Side-chain swaps in a minibinder against EspC

The target was the excreted virulence factor EspC (Type VII ESX diderm) from Pseudonocardiaceae.

Target sequence: MPTPMDTFEVDLSALDKIAAQDLPAIATALRGIANVVTTHEGLEGPGHLDAVYAMEGAYAHFTDSVGNRQRIACDRIDATANALRDVVNLYRRADGQA

Starting binder: DMSPFELIISALEDVEQAFKAGGGGNEKKLLKVYKVQRKIYKFILKNTDDEELKEDVEDKIEEAEANIDEIENS

The predicted pose of the binder on its target:
Amino acid sequence: MPTPMDTFEVDLSALDKIAAQDLPAIATALRGIANVVTTHEGLEGPGHLDAVYAMEGAYAHFTDSVGNRQRIACDRIDATANALRDVVNLYRRADGQA
Amino acid sequence: DMSPFELIISALEDVEQAFKAGGGGNEKKLLKVYKVQRKIYKFILKNTDDEELKEDVEDKIEEAEANIDEIENS
Repeated sequence: MPTPMDTFEVDLSALDKIAAQDLPAIATALRGIANVVTTHEGLEGPGHLDAVYAMEGAYAHFTDSVGNRQRIACDRIDATANALRDVVNLYRRADGQA
Repeated sequence: DMSPFELIISALEDVEQAFKAGGGGNEKKLLKVYKVQRKIYKFILKNTDDEELKEDVEDKIEEAEANIDEIENS
């Protein structure tokens, strides 16, 4: 029968991976989207005025606001990764394994 | 006031909404967000004694699992 401590160590390792790998990867992807939304450089290179991004003039004004909110969300992801590591460290210390 | 868990939940929801605002074509990235949500929410459920938070997180786990199933079966 697995003990609560065996399951707990697996959970902590999963949180470490999320904090060190998954959340940074998510933040990187979101920053990439925010950059495309606000600069249009990746969208206007060789394919200037592609139909996907020329459909609505009002979309550009809206996307500047969305891009800023996406950057704020990325900062919160970074803070979340740090908070997860703090939680993991706290629980490992309580468990005596630090 | 808010526990670190509540702040983490709020941040992950902001991320989910940010990807949804980007429109179609983000389903693989959004799938990763939902899977991360599911893992974190299950950890929170096991590690809090706040009954209101437990109920909220249980609902959010169900939502994340439904969203994962929707993307994986589409």

All structures and binding effects described here were predicted by computation, and none was measured.

The first step, K32W/K46M, replaced two lysines on the binder's second helix. Neither had assignable contacts, because the starting design could not be placed reliably on the target. In this variant, predicted binding was weaker than in the incumbent. Its placement was also uncertain, leaving no structural explanation.

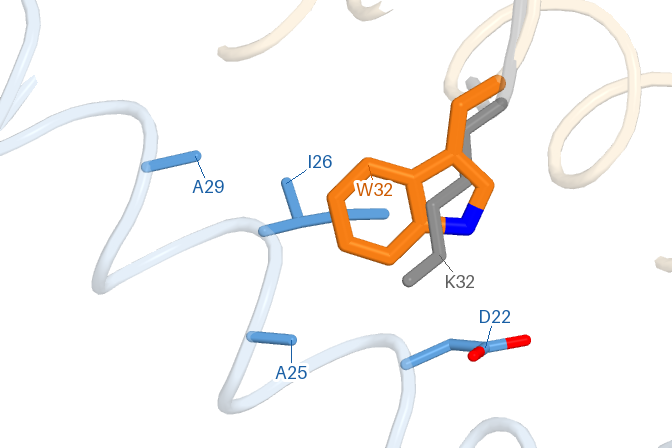
K32W near target Asp22, Ala25, Ile26 and Ala29, with the old side chain in gray, the new one in orange and target residues in blue. Dashes in these pictures mark polar contacts in a single prediction; the description keeps to bonds found in a majority of the models.

D14L/K32I exchanged a charged residue on each of the first two helices, both without known partners, for an aliphatic one. Here the swaps lowered predicted binding. The added hydrophobic surface produced no well-defined complex.

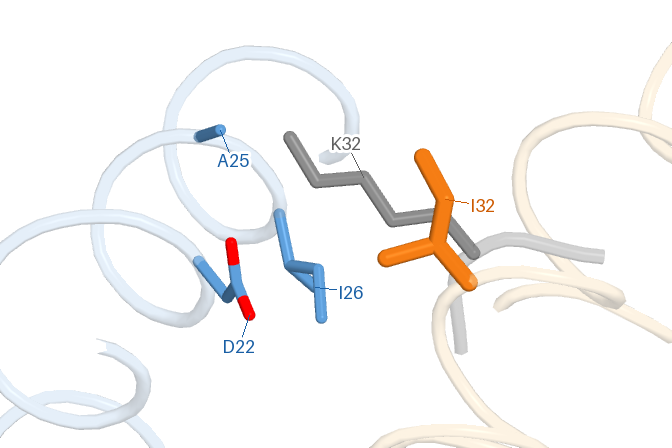
K32I near target Asp22, Ala25 and Ile26.

K32E/F43Y reversed the charge of binder Lys32 and added a hydroxyl to Phe43, whose contacts were equally unknown. This variant was predicted to bind the target less well. Its orientation stayed unresolved, so neither swap could be blamed.

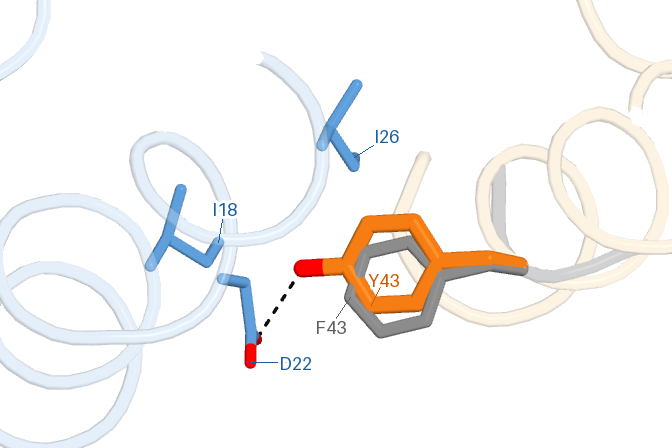
F43Y near target Ile18, Asp22 and Ile26, with the old binder laid onto the new pose.

L7R/K46N put a positive charge in place of Leu7 on the binder's first helix and removed the one at Lys46, neither residue having an established partner. The computed verdict was unfavorable. Again there was no trustworthy interface to interpret.

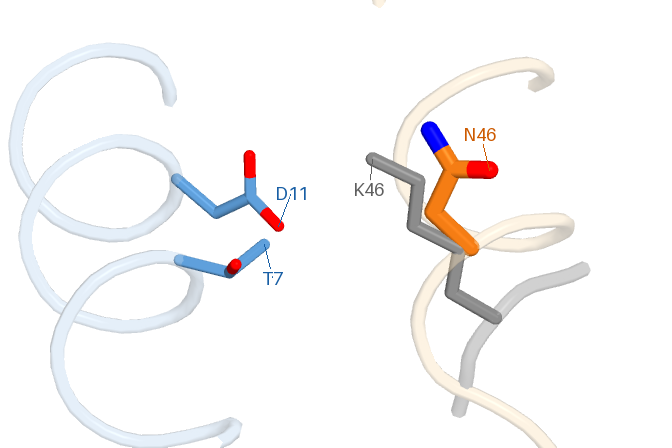
K46N near target Thr7 and Asp11.

F43Y/N47Q made conservative changes to binder Phe43 and Asn47, a helical turn apart and still without defined contacts. Introduced into the incumbent, they impaired predicted binding. The docking remained ambiguous, and the starting design was retained.

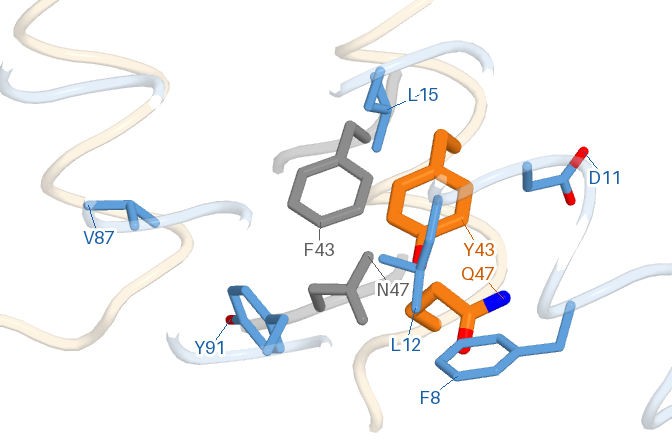
F43Y/N47Q near target Phe8, Asp11, Leu12, Leu15, Val87 and Tyr91.

L7K/K29L traded leucine for lysine on the binder's first helix and did the reverse on the second, at two more sites without known partners. The predicted outcome was a large gain of affinity. The binder now took up a defined position, with its Leu29 against target Ala29 and Leu30, while its Lys7 made no lasting contact. Leucine plausibly suited this nonpolar patch, where burying a charge would be costly, although the swaps were not tested separately. Both were carried forward.

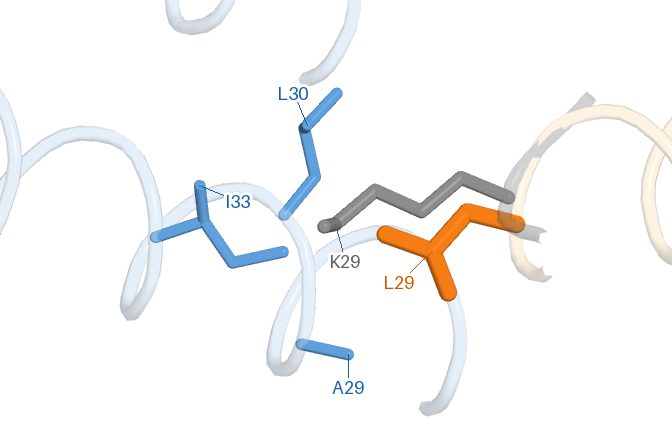
K29L near target Ala29, Leu30 and Ile33, with the old binder laid onto the new pose.

F5K/A21V altered the first helix, where binder Phe5 rested on target Tyr91 and the backbone of binder Ala21 was hydrogen-bonded to target Arg69. In this variant, the modelled association was weaker than in the incumbent. Lys5 formed a hydrogen bond to target Tyr91, and Val21 only grazed target Arg69. The new polar contact may not have repaid the lost ring packing, or the branched valine may have fitted poorly.

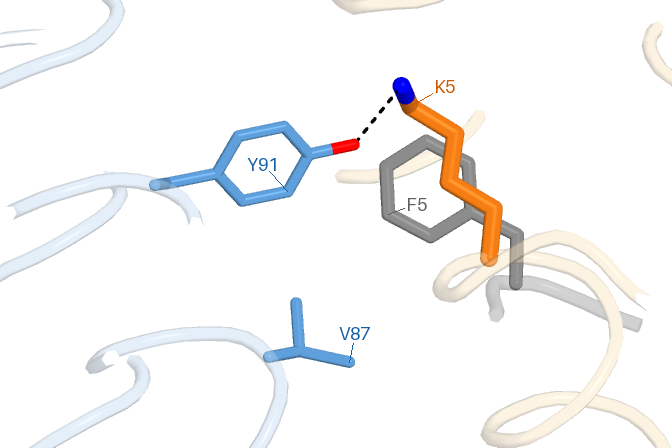
F5K near target Val87 and Tyr91.

V36A/F43W shrank binder Val36, which touched target Ile18 and Leu23, and enlarged binder Phe43, which lay against target Phe8, Asp11, Leu12 and Leu15. Here the pair reduced predicted binding. Of those target partners, Ala36 kept only Ile18, and Trp43 gave up Phe8 while reaching Tyr91. On the first helix, binder Val15 and Ala18 gained contacts, but Ile8, Leu12 and Asp14 lost some. A gap beside a bulkier ring may have shifted how both helices were seated.

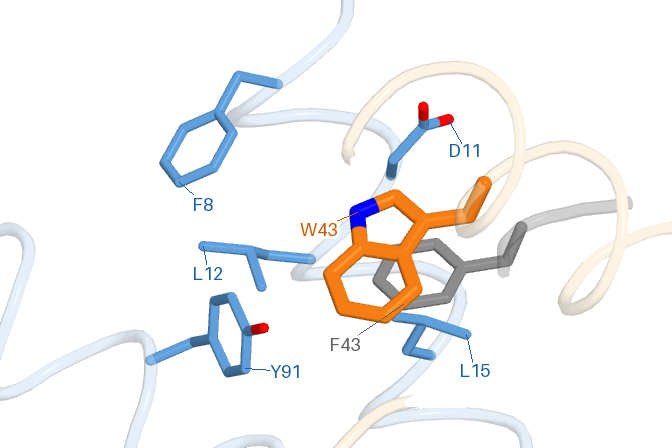
F43W near target Phe8, Asp11, Leu12, Leu15 and Tyr91.

F43Y/N47H changed binder Phe43 again, in that same largely nonpolar site, along with Asn47, which touched target Phe8. This variant was predicted to bind far worse, and it no longer had a credible placement. A buried hydroxyl or a crowding histidine could have been responsible, but the contacts could not say which.

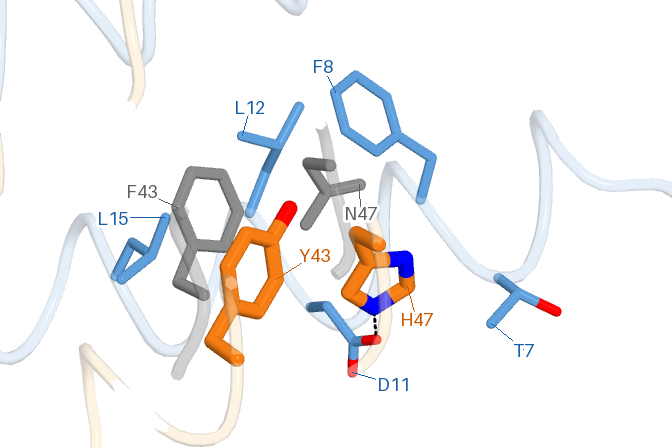
F43Y/N47H near target Thr7, Phe8, Asp11, Leu12 and Leu15.

A11L/D14E lengthened two side chains on the first helix, where binder Ala11 touched target Thr80 and binder Asp14 touched target Arg76. The computed verdict was favorable. Leu11 covered target Ala79 as well as Thr80, and Glu14 added a salt bridge to its packing against target Arg76, though binder Ala21 lost its backbone hydrogen bond to target Arg69. Greater reach probably helped, since leucine could fill space over small residues and glutamate could extend its charge toward the arginine. The pair joined the incumbent, with the share owed to each unknown.

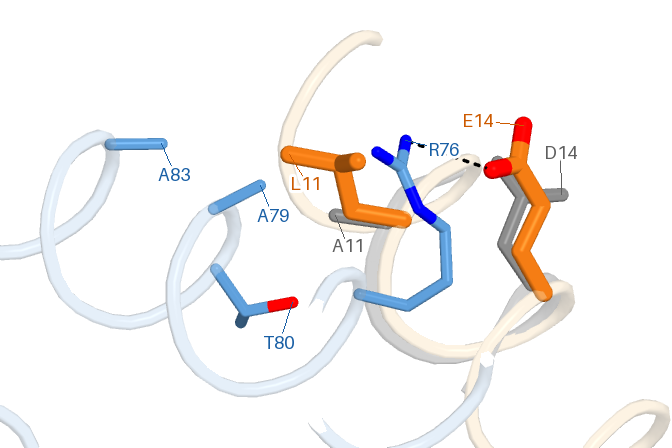
A11L/D14E near target Arg76, Ala79, Thr80 and Ala83.

D1S/M2L changed the binder's N-terminal loop, where neither Asp1 nor Met2 held a persistent contact. Placed in the incumbent, these swaps left predicted binding essentially unaltered. The new residues also stayed off the target, which probably explained the result. Binder Ala18 reached target Ile72 and binder Phe43 reached target Tyr91, to no evident benefit, and the pair was not kept.

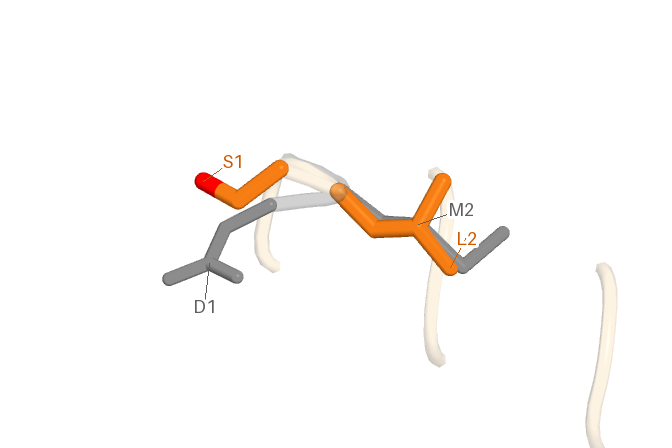
D1S/M2L, with no target residue close enough to be drawn.

F5P/Q17E replaced binder Phe5, the partner of target Tyr91, and Gln17, which had no regular partner. The prediction was for little change in affinity. Pro5 only brushed target Tyr91, as Glu17 did target Arg76. Binder Pro4 moved against that tyrosine and binder Lys7 met target Val87, while contacts around target Ala79, Thr80 and Ala83 were reshuffled. Neighbors apparently could compensate for the missing ring, but the incumbent stood.

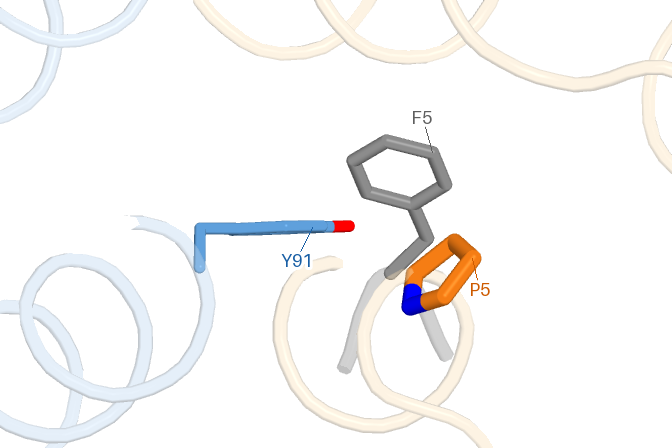
F5P near target Tyr91, with the old binder laid onto the new pose.

F19H/K32Y altered two binder residues that converged on target Ile26, with Phe19 also touching target Leu30. In this variant, predicted binding was much weaker than in the incumbent, and no dependable binding mode remained. A polar histidine likely suited the aliphatic patch poorly. Tyr32 could also have contributed, since every pair that replaced binder Lys32 had fared worse.

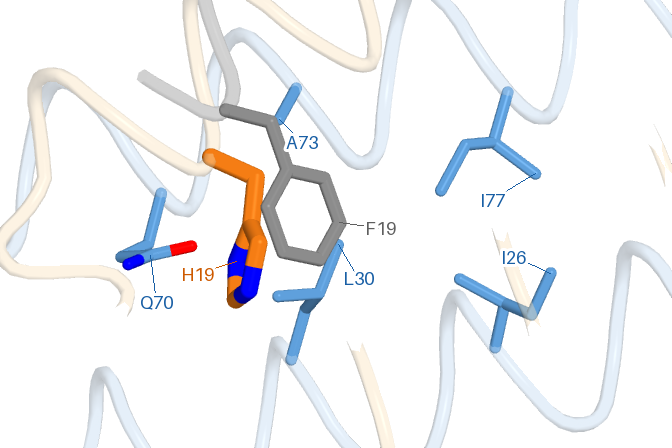
F19H near target Ile26, Leu30, Gln70, Ala73 and Ile77.

K7L/L12V restored leucine at binder position 7, where lysine had no consistent contact, and shortened binder Leu12, which lay on target Thr80. Here predicted binding held roughly steady. Leu7 met target Val87, whereas Val12 fell out of contact. Binder Leu11 slid from target Ala79 toward Ala83 and Leu84, among other shifts, so gains and losses may have cancelled. The pair was not adopted, but the tolerance of Leu7 suggested that K29L had supplied more of the earlier gain than L7K.

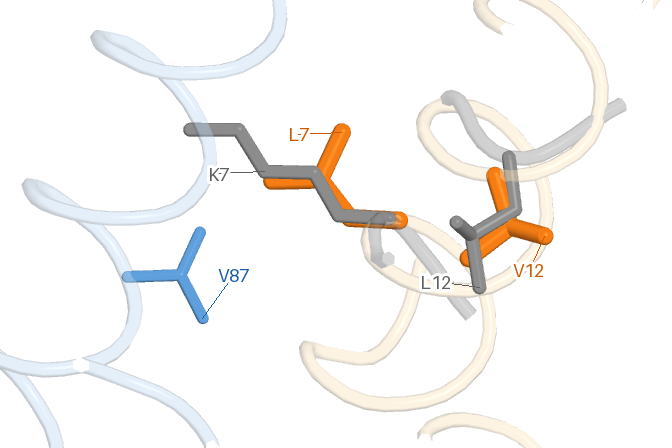
K7L/L12V near target Val87, with the old binder laid onto the new pose.

E14L/G22I replaced binder Glu14, salt-bridged to target Arg76, and Gly22, whose backbone was hydrogen-bonded to target Gln70. This variant was expected to bind about as well as the incumbent. Leu14 lost the salt bridge but packed against target Arg76 and formed a backbone hydrogen bond with it. Ile22 exchanged the glycine's hydrogen bond for packing against target Leu30, Arg69 and Gln70, and binder Phe19 reached target Ala73 and Ile77. Nonpolar contact seemingly offset the polar losses, and the incumbent was retained.

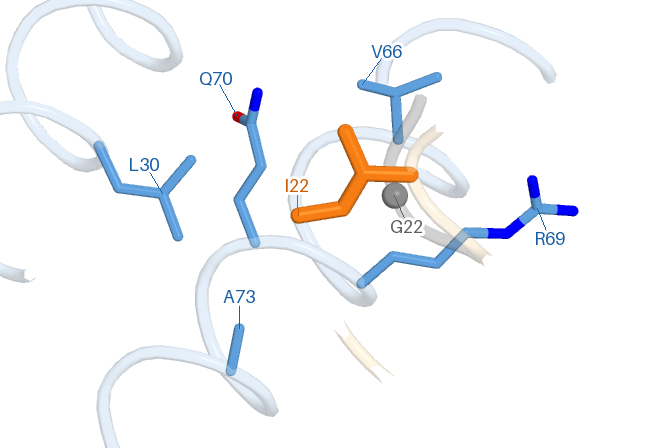
G22I near target Leu30, Val66, Arg69, Gln70 and Ala73.

N26S/V33E changed Asn26 in a binder loop, which skimmed target Leu30, Ile33 and Gln70, and Val33 on the second helix, which lay against target Ile26. The computed verdict was an improvement. Ser26 only grazed target Ile33, and Glu33 lightly touched target Leu23, Ile26 and Ile77. These contacts did not explain the gain. It may have come from a better seating of the first helix, where binder Ala18, Phe19 and Ala21 now packed against target Ile72, Ile77 and Arg69, respectively. Both swaps were kept.

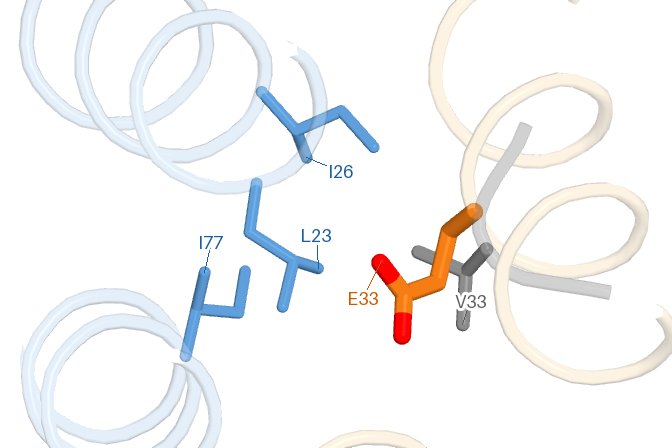
V33E near target Leu23, Ile26 and Ile77.

The best design thus carried L7K/A11L/D14E/N26S/K29L/V33E. It was predicted to bind far better than the starting design, through a confidently modelled interface.

Final binder: DMSPFEKIISLLEEVEQAFKAGGGGSEKLLLKEYKVQRKIYKFILKNTDDEELKEDVEDKIEEAEANIDEIENS

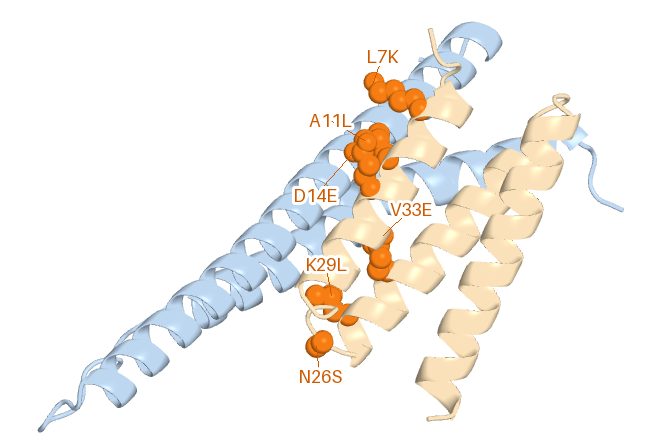
The whole final complex, with the target in pale blue, the binder in pale orange and side chains that differ from the start as orange spheres.

Overall, the predictions favored two binder helices presenting nonpolar side chains to the target's helical face. Binder Leu29 and Phe19 covered the patch around target Ile26 and Leu30, and binder Val36 and Ile40 continued the packing over target Leu23, Ile18 and Leu84. Binder Phe43 occupied the site formed by target Asp11, Leu12, Leu15 and Tyr91. Along the first helix, aliphatic residues at binder positions 8, 11, 12, 15 and 18 lined the target from Leu84 to Ile72. Complementary charges accompanied this core, with binder Glu14 paired to target Arg76 and binder Lys46 to target Asp11, although the first bridge appeared replaceable by packing.

The predictions disfavored variants with histidine at binder position 19, tyrosine or tryptophan at 43, alanine at 36, or a replacement for Lys32 or Lys46, as well as the F5K/A21V pair. Changes to the first two binder residues made little difference. Because every step combined two swaps, these preferences for individual positions remained inferences.